# A nanobody against a zinc ribbon protein

The most distinctive residue of this site was a tyrosine, set in a loop between a proline and a cysteine of the zinc ribbon motif. Nearby lay hydrophobic side chains and a helix bearing arginine and lysine. The target was a C4-type zinc ribbon domain-containing protein from a Cloacimonadota bacterium, possibly just one domain of it, and the binder was a 122-residue nanobody. Every structure and effect on binding described here came from computation, not experiment.

Target: MDKQLELLIMLHDLDLLLKEINNEKKAGFEVTEHKEELRKAKEKVIKGLEPTFLKRYEKLIDRYPRAVAPVIDGICYGCFVTLPTSFVVRKNKNEEVTICPYCGRFIYWFED

Starting nanobody: QVQLQESGGGLVQAGGSLRLSCAASGTDFDDNVVGWYRQAPGKEREFVATILDDELTAYADSVKGRFTISRDNAKNTVYLQMNSLKPEDTAVYYCAVNDLDSESGGRPEYYWGQGTQVTVSS

Backbone model:
């Protein structure tokens, strides 16, 4: 799997975790400590990302709950639209950063 | 309201070139997913090319190396340069944009132009 694609998936997972912690507010537990460790991990991932991919990611997560989505059976699970055949038959899946041509989310092939 | 207008279609000999333009109003192409699609008579609409952030492009395998998508954000216009045209490129070409600034929740808002006819004679 391409390194930039791996970083985008990790960034997305960290952002989802941060959103879950903010929404669930647990009584009697130090939320600030866990959030700070996640923020530090997020900063490390961001430093490894190319600025163009980071800029695109930030615009997507600002507009959508998900900026990165799996492709399953030729469908982008971000927008639920069937991808063009040229995307489905690619030989080098997950070897480069790829976007959904419909919604612009970053995509990766789950079955590979 | 988002409106897209394609232009630049026409009749051309095989091996020739055309440049399609798509001008937008009601949205900025700057941060949106913009693409070209085509539909030949009796066939389903198919993906041709897409562009994001001026650096992220994708092409259908059938046009790769012959077609180039680009945009001019100052003119709010996207182009499709089509070289080495073949009779099988004959179709109505549509511009489309996913407006990420749309207020439609959860799902992409995808807007289409009226289309421009490209005919490649053998």
């Amino acid at each position: 799997m391409d390194k930039q694609l791996e970083l985008l998936i990790m960034l997305h997972d960290l952002d989802l975790l941060l959103k879950e912690i903010n929404n669930e507010k647990k009584a009697g537990f130090e939320v600030t400590e866990h959030k700070e460790e996640l923020r530090k991990a997020k900063e490390k991932v961001i430093k490894g990302l190319e600025p163009t991919f980071l800029k695109r990611y930030e615009k997507l997560i600002d507009r959508y709950p998900r900026a990165v989505a799996p492709v399953i059976d030729g469908i982008c699970y971000g927008c639920f639209v069937t991808l063009p055949t040229s995307f489905v038959v690619r030989k080098n899946k997950n070897e480069e950063v790829t976007i959904c041509p419909y919604c612009g989310r970053f995509i990766y092939w789950f079955e590979d | 309201q988002v409106q897209l207008q394609e232009s630049g279609g026409g009749l051309v000999q095989a091996g020739g070139s055309l440049r399609l333009s798509c001008a937008a109003s009601g949205t900025d192409f700057d941060d949106n997913v913009v693409g070209w699609y085509r539909q030949a008579p009796g066939k389903e609409r198919e993906f041709v090319a897409t562009i994001l952030d001026d650096e992220l492009t994708a092409y259908a395998d059938s046009v790769k190396g012959r077609f180039t998508i680009s945009r001019d954000n100052a003119k709010n216009t996207v182009y499709l340069q089509m070289n080495s045209l073949k009779p099988e490129d004959t179709a109505v070409y549509y511009c489309a944009v996913n407006d990420l600034d749309s207020e439609s929740g959860g799902r992409p808002e995808y807007y289409w132009g009226q289309g421009t006819q490209v005919t490649v004679s053998s």

Numbering runs sequentially along each chain, without an antibody scheme. In the starting model, the nanobody's Y37, N98 and Y110 gathered around that tyrosine, target Y102, while its F47 covered target P84, F87 and P101. Each trial was compared with the reference, the best design up to that point.

## CDR1, CDR2 and the basic helix

The first trial, V to T at position 34 in CDR1, enhanced predicted binding. Neither side chain held a steady contact with the target, but binder D31 gained a salt bridge to target R56, and binder E103 settled against target Y64. The effect was presumably indirect, perhaps through the seating of the loops. This variant became the reference.

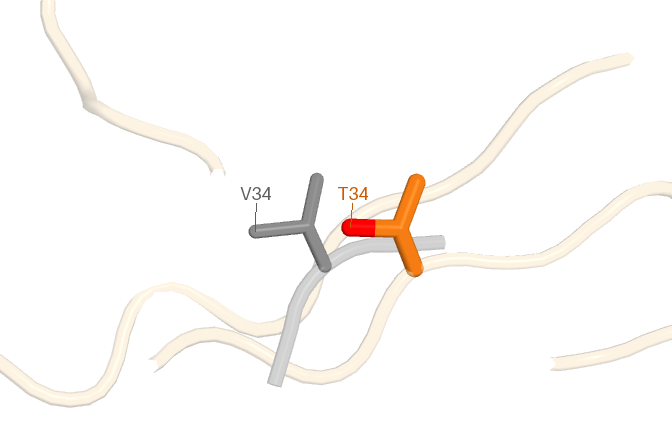
V to T at position 34, with the old side chain gray and the new one orange; target residues, blue in the close-ups, are too distant to appear here. These views use one predicted model apiece and draw its polar contacts as dashes; the description keeps to bonds found in a majority of the models.

E to G at position 55 in CDR2 was predicted to lower affinity sharply. The glutamate had hydrogen-bonded to target T52, whereas glycine made no lasting contact. Binder D31 also lost its bridges to target R56 and K59, although binder D53 gained one to K59. Losing a polar anchor while making the backbone more flexible may have unsettled both loops, and the reference was kept.

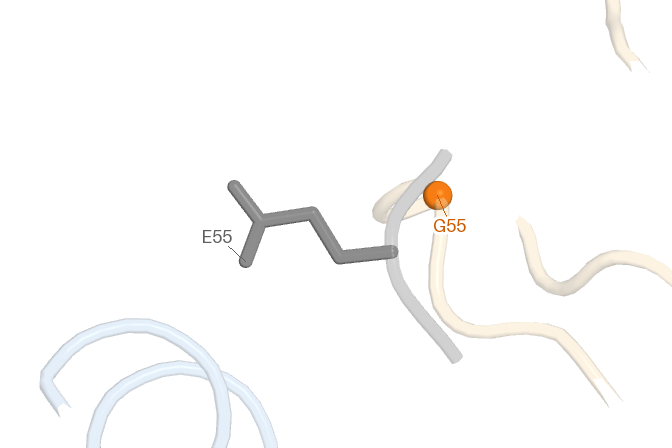
E to G at position 55, with the old binder laid onto the new pose and no target residue near enough to draw.

The next trial combined L to W at position 52, D to E at 53 and L to V at 100, and all told it was predicted to bind far more weakly. In the reference, binder L52 nestled among target R56, I99 and G104, D53 paired with R56, and L100 rested against R63. The variant could not be placed reliably. Tryptophan may have been too bulky, but no single substitution could be blamed.

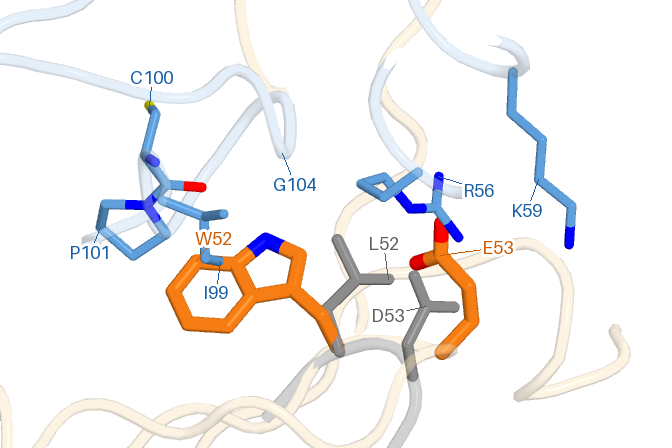
L to W at position 52 and D to E at 53, laid onto the earlier pose beside target R56, K59, I99 and G104.

## CDR3 and the rim of the tyrosine loop

Per the model, D to E at position 53, L to F at 100 and Y to I at 110 together probably impaired recognition. The longer acid switched from target R56 to K59, and the phenylalanine lay against target Y64 and C103 instead of R63. Isoleucine still touched target Y102 but lacked the hydroxyl that could bond to the backbone of P101, as tyrosine had. Binder E55 also lost hold of target T52. The new contacts apparently did not repay the losses, and the variant was dropped.

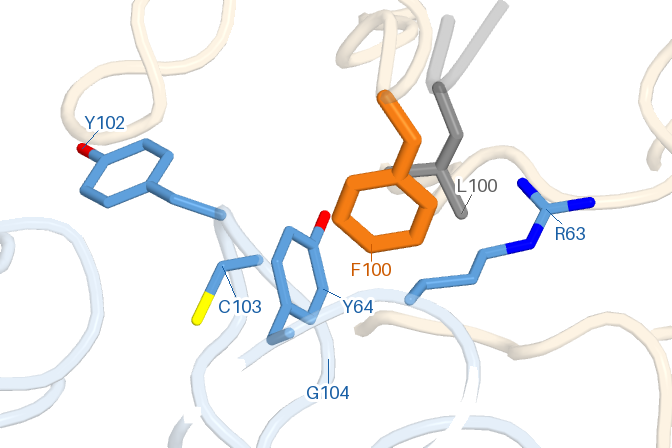
L to F at position 100, near target R63, Y64, Y102 and C103.

For S to P at position 102 of the nanobody, the computed verdict was strongly unfavorable. Serine had made no steady contact, and proline reached target R63. However, binder N98 no longer lay against target Y102, and binder E103 left Y64. Proline restricts the backbone, so it may have pulled CDR3 out of shape. Serine stayed.

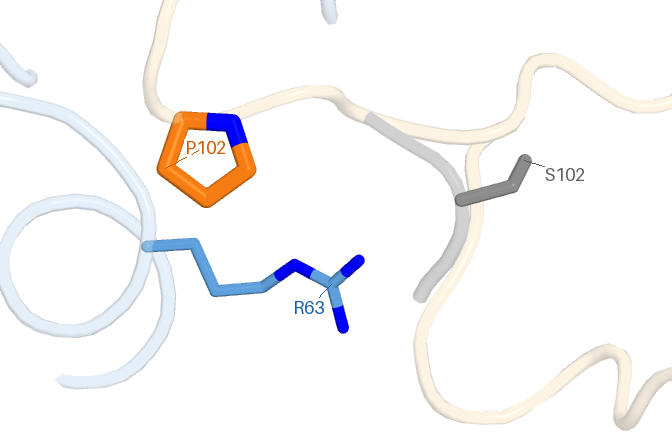
S to P at binder position 102 near target R63, with the old binder laid onto the new pose.

With L to G at position 56, A to L at 58 and Y to L at 110, predicted binding rose. Glycine gave up the old leucine's contacts with target F53, R56, I99 and F106. Meanwhile, where alanine had only grazed target F87 and R90, L58 lay against I99 and P101, a natural hydrophobic match. Binder L110 remained beside target Y102, without the hydrogen bond to P101.

The pose shifted too. Binder V33 moved from target P101 to Y102 and C103, and binder D31 traded its salt bridges for a backbone hydrogen bond to R63. The credit could not be divided, and all three substitutions entered the reference.

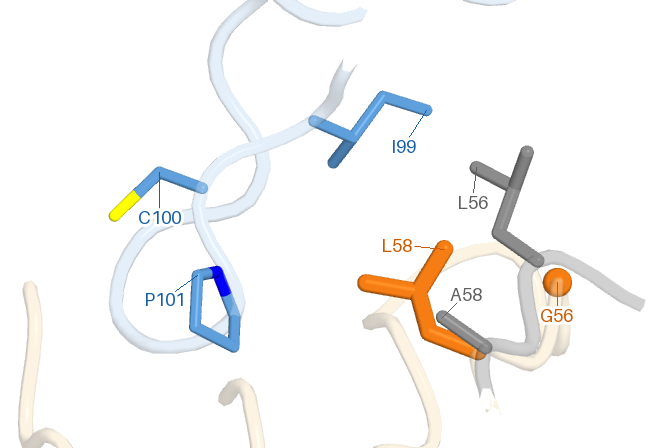
L to G at position 56 and A to L at 58 near target I99, C100 and P101, with the old binder laid onto the new pose.

L to G at position 100 with G to N at 106, both in CDR3, enhanced modelled binding. Leucine had leaned on target R63 and Y64, whereas glycine hydrogen-bonded to R63 through its backbone, and binder N32 gained a bond to the same arginine. Position 106 went from brushing target F80 to having no steady contact. Removing the leucine may have let polar groups close around R63, though it was not tested alone. Both substitutions were carried forward.

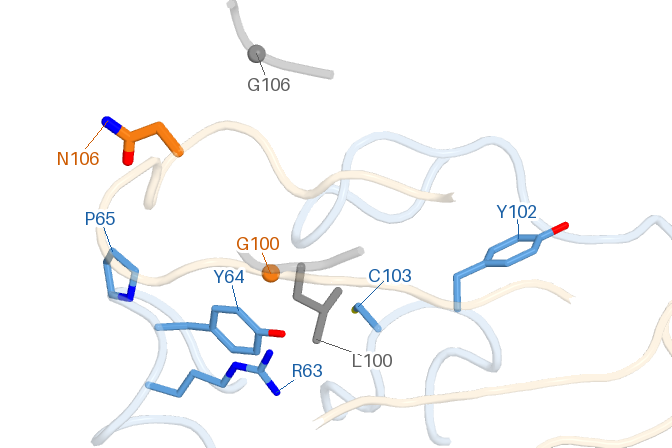
L to G at position 100 and G to N at 106, with target R63, Y64, P65, Y102 and C103.

## The CDR1 and CDR2 face over the zinc ribbon

A variant with N to S at position 32, V to G at 33 and D to N at 53 was predicted to lose much of its affinity. Binder N32 had bonded to target R63, V33 had covered Y102 and C103, and D53 had paired with R56 while also contacting K59. No dependable pose emerged. Shortening a polar side chain, removing a hydrophobic one and neutralizing a charge could each have contributed, and none was kept.

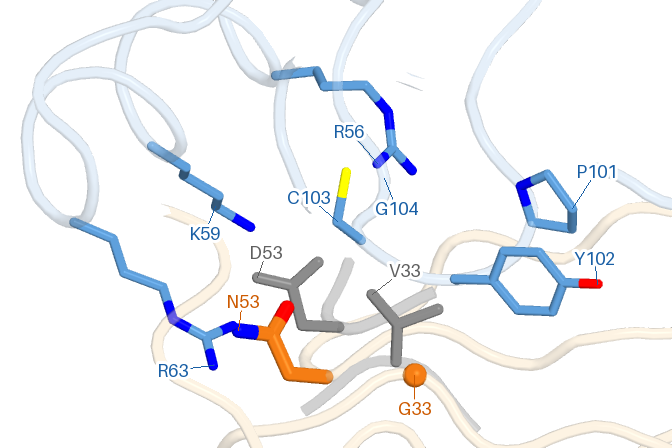
V to G at position 33 and D to N at 53, with target R56, K59, R63, Y102 and C103.

All told, T to D at position 50 in CDR2 gave a much weaker binder in the model. Threonine had both rested against target P101 and hydrogen-bonded to its backbone. Aspartate instead formed a salt bridge with target R56, in a different pose. A carboxylate normally cannot donate a hydrogen bond and offers little nonpolar surface, which probably made it a poor partner for the proline. Threonine stayed.

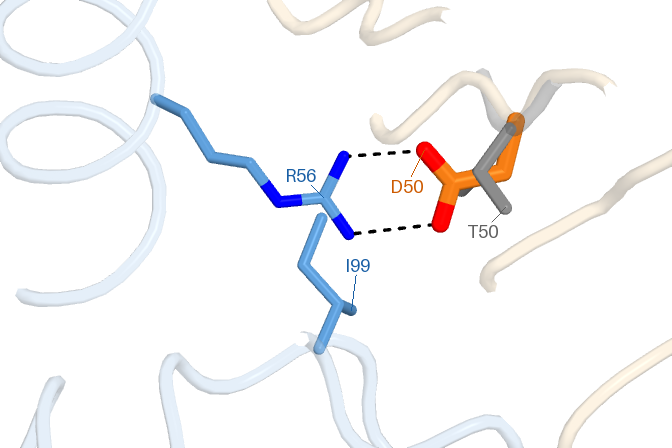
T to D at position 50 near target R56 and I99, with the old binder laid onto the new pose.

According to the model, V to W at position 33 with D to K at 53 probably impaired recognition severely. The valine's fit against target Y102 and C103 and the aspartate's bridge to R56 gave way to an uncertain placement. Tryptophan may have crowded the loop, and lysine would have brought positive charge toward target R56 and K59. The reference stood.

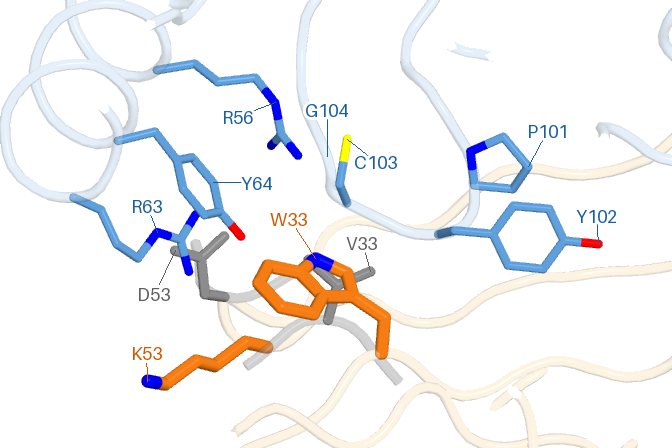
V to W at position 33 and D to K at 53, with target R56, R63, Y102 and C103.

L to I at both positions 52 and 58 was evaluated next, and the prediction was strongly unfavorable. Both isoleucines still touched target I99, but position 52 exchanged R56 for G104, and position 58 lost P101. Binder D53 also lost its hold on target R56 and K59. Isoleucine branches closer to the backbone than leucine, so shape seemed to matter here as well as hydrophobicity. Both leucines were retained.

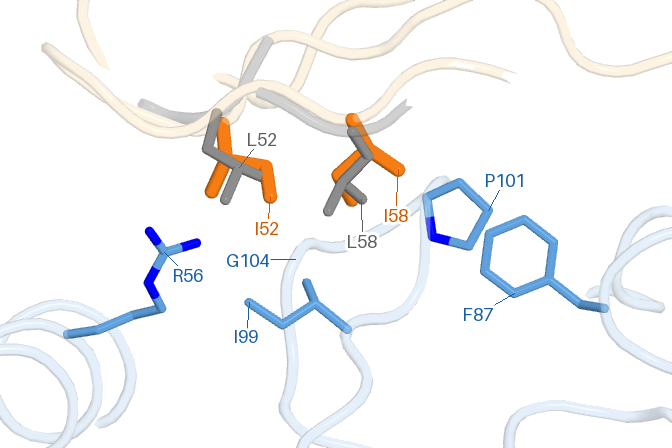
L to I at positions 52 and 58, with target R56, F87, I99, P101 and G104.

Given L to K at position 58 alone, predicted binding dropped steeply. Leucine had covered target I99 and P101, and with lysine no reliable pose was found. A charged amine was probably costly to bury against that nonpolar surface, and the substitution was discarded.

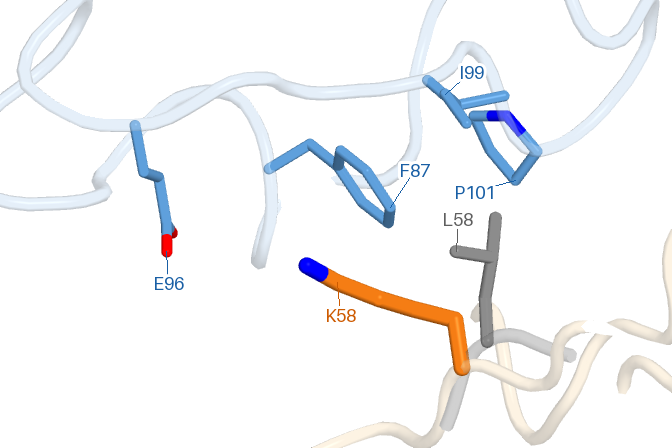
L to K at position 58, with target F87, E96, I99 and P101.

D to E at position 31 with N to Y at 32 left predicted binding about the same. Position 31 kept its backbone hydrogen bond to target R63, which did not require a particular side chain. Tyrosine lay against that arginine where asparagine had hydrogen-bonded to it, apparently an even trade. The reference did not change.

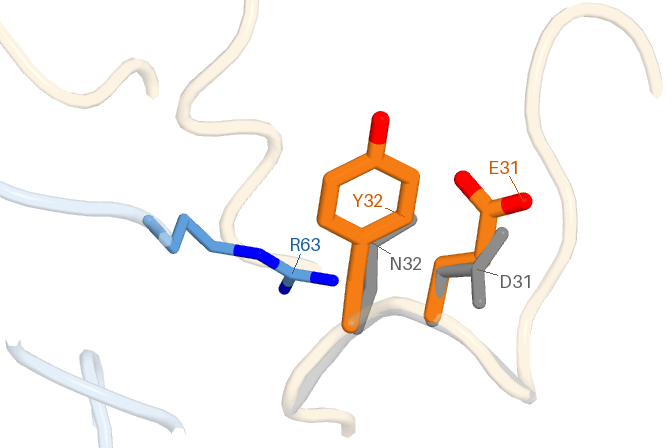
D to E at position 31 and N to Y at 32, beside target R63.

D to Y at position 54 in CDR2 was computed to lower affinity. Aspartate had formed a salt bridge with target R56, whereas tyrosine rested against K59, and binder D53 lost its backbone bond to that lysine. An aromatic contact seemed a poor replacement for charge pairing on this helix, so aspartate stayed.

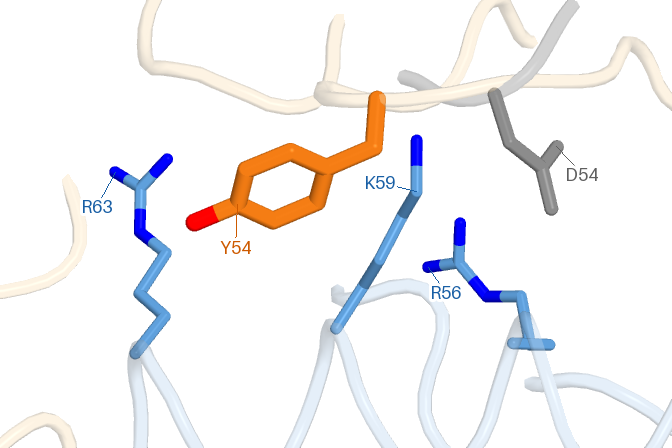
D to Y at position 54, with target R56, K59 and R63.

## Around the proline and tyrosine

Taken together, T to S at position 50 and L to Y at 110 were predicted to weaken binding greatly. Serine kept the hydrogen bond to the backbone of target P101 but lost threonine's nonpolar contact with it. Tyrosine touched target Y102 but, unlike leucine, not V81, and it did not recover its original bond to P101. Poorer packing at either position might explain the result, and neither substitution was adopted.

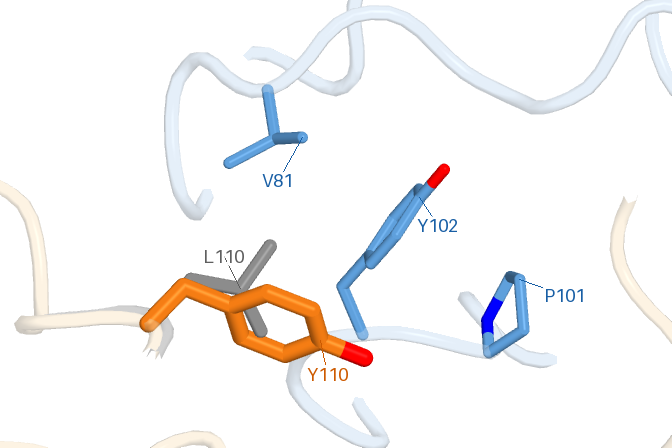
L to Y at position 110, with target V81, P101 and Y102.

Per the model, L to E at position 52, L to Y at 58 and G to I at 105 probably did severe harm to recognition. The leucines had shared target I99, while the CDR3 glycine had only skimmed target P65. The variant had no trustworthy pose. Charge or bulk beside I99 were plausible causes, as was a stiffer CDR3, and the reference was kept.

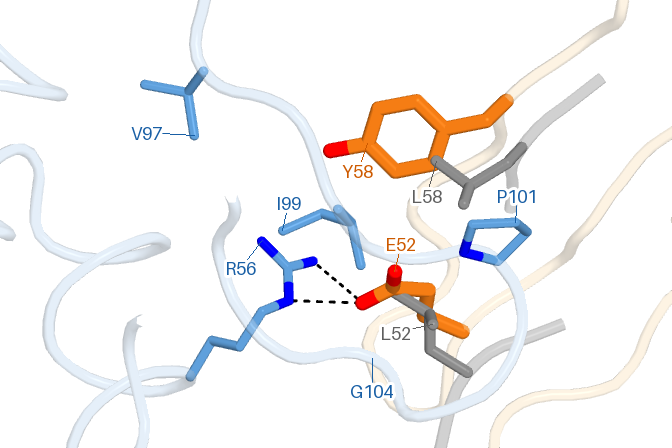
L to E at position 52 and L to Y at 58, with target R56, V97, I99, P101 and G104.

## The interface as a whole

The best design was the reference established in the seventh trial, carrying T34, G56, L58, G100, N106 and L110. It was predicted to bind far better than the starting nanobody, although its modelled interface was only moderately certain.

Final nanobody: QVQLQESGGGLVQAGGSLRLSCAASGTDFDDNVTGWYRQAPGKEREFVATILDDEGTLYADSVKGRFTISRDNAKNTVYLQMNSLKPEDTAVYYCAVNDGDSESGNRPELYWGQGTQVTVSS

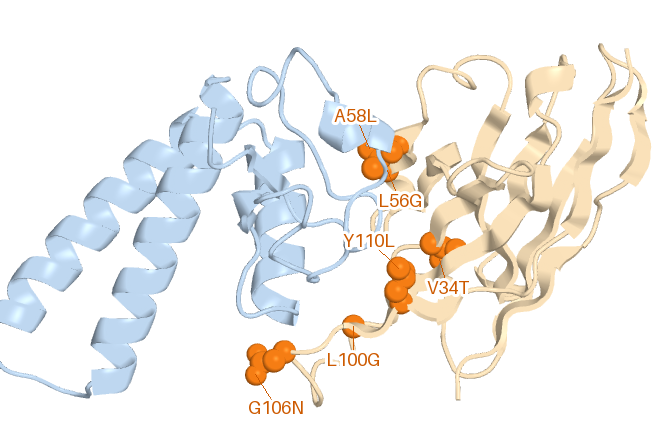
The final complex, with the target pale blue, the binder pale orange and the side chains that differ from the start as orange spheres.

The predictions favored a close, largely nonpolar fit around target I99, P101 and Y102. Binder V33, Y37, N98, L110 and W112 surrounded the tyrosine, and F47 covered target P84, F87 and P101. Leucines at 52 and 58 suited I99, while threonine at 50 offered P101 both a hydrogen bond and a nonpolar surface.

Along the basic helix, they favored aspartates at binder positions 53 and 54 facing target R56, and backbone hydrogen bonds from positions 31 and 100 to R63, with glycine at 100. Threonine at 34 helped without a steady contact, and positions 31 and 32 tolerated the one paired change tried there on its own.

The predictions argued against charge at binder positions 50 and 58, glycine at 55, tyrosine at 54 and proline at 102. On the weaker evidence of combined substitutions, they also disfavored replacing V33, L52 or D53, or swapping L58 for even a close relative.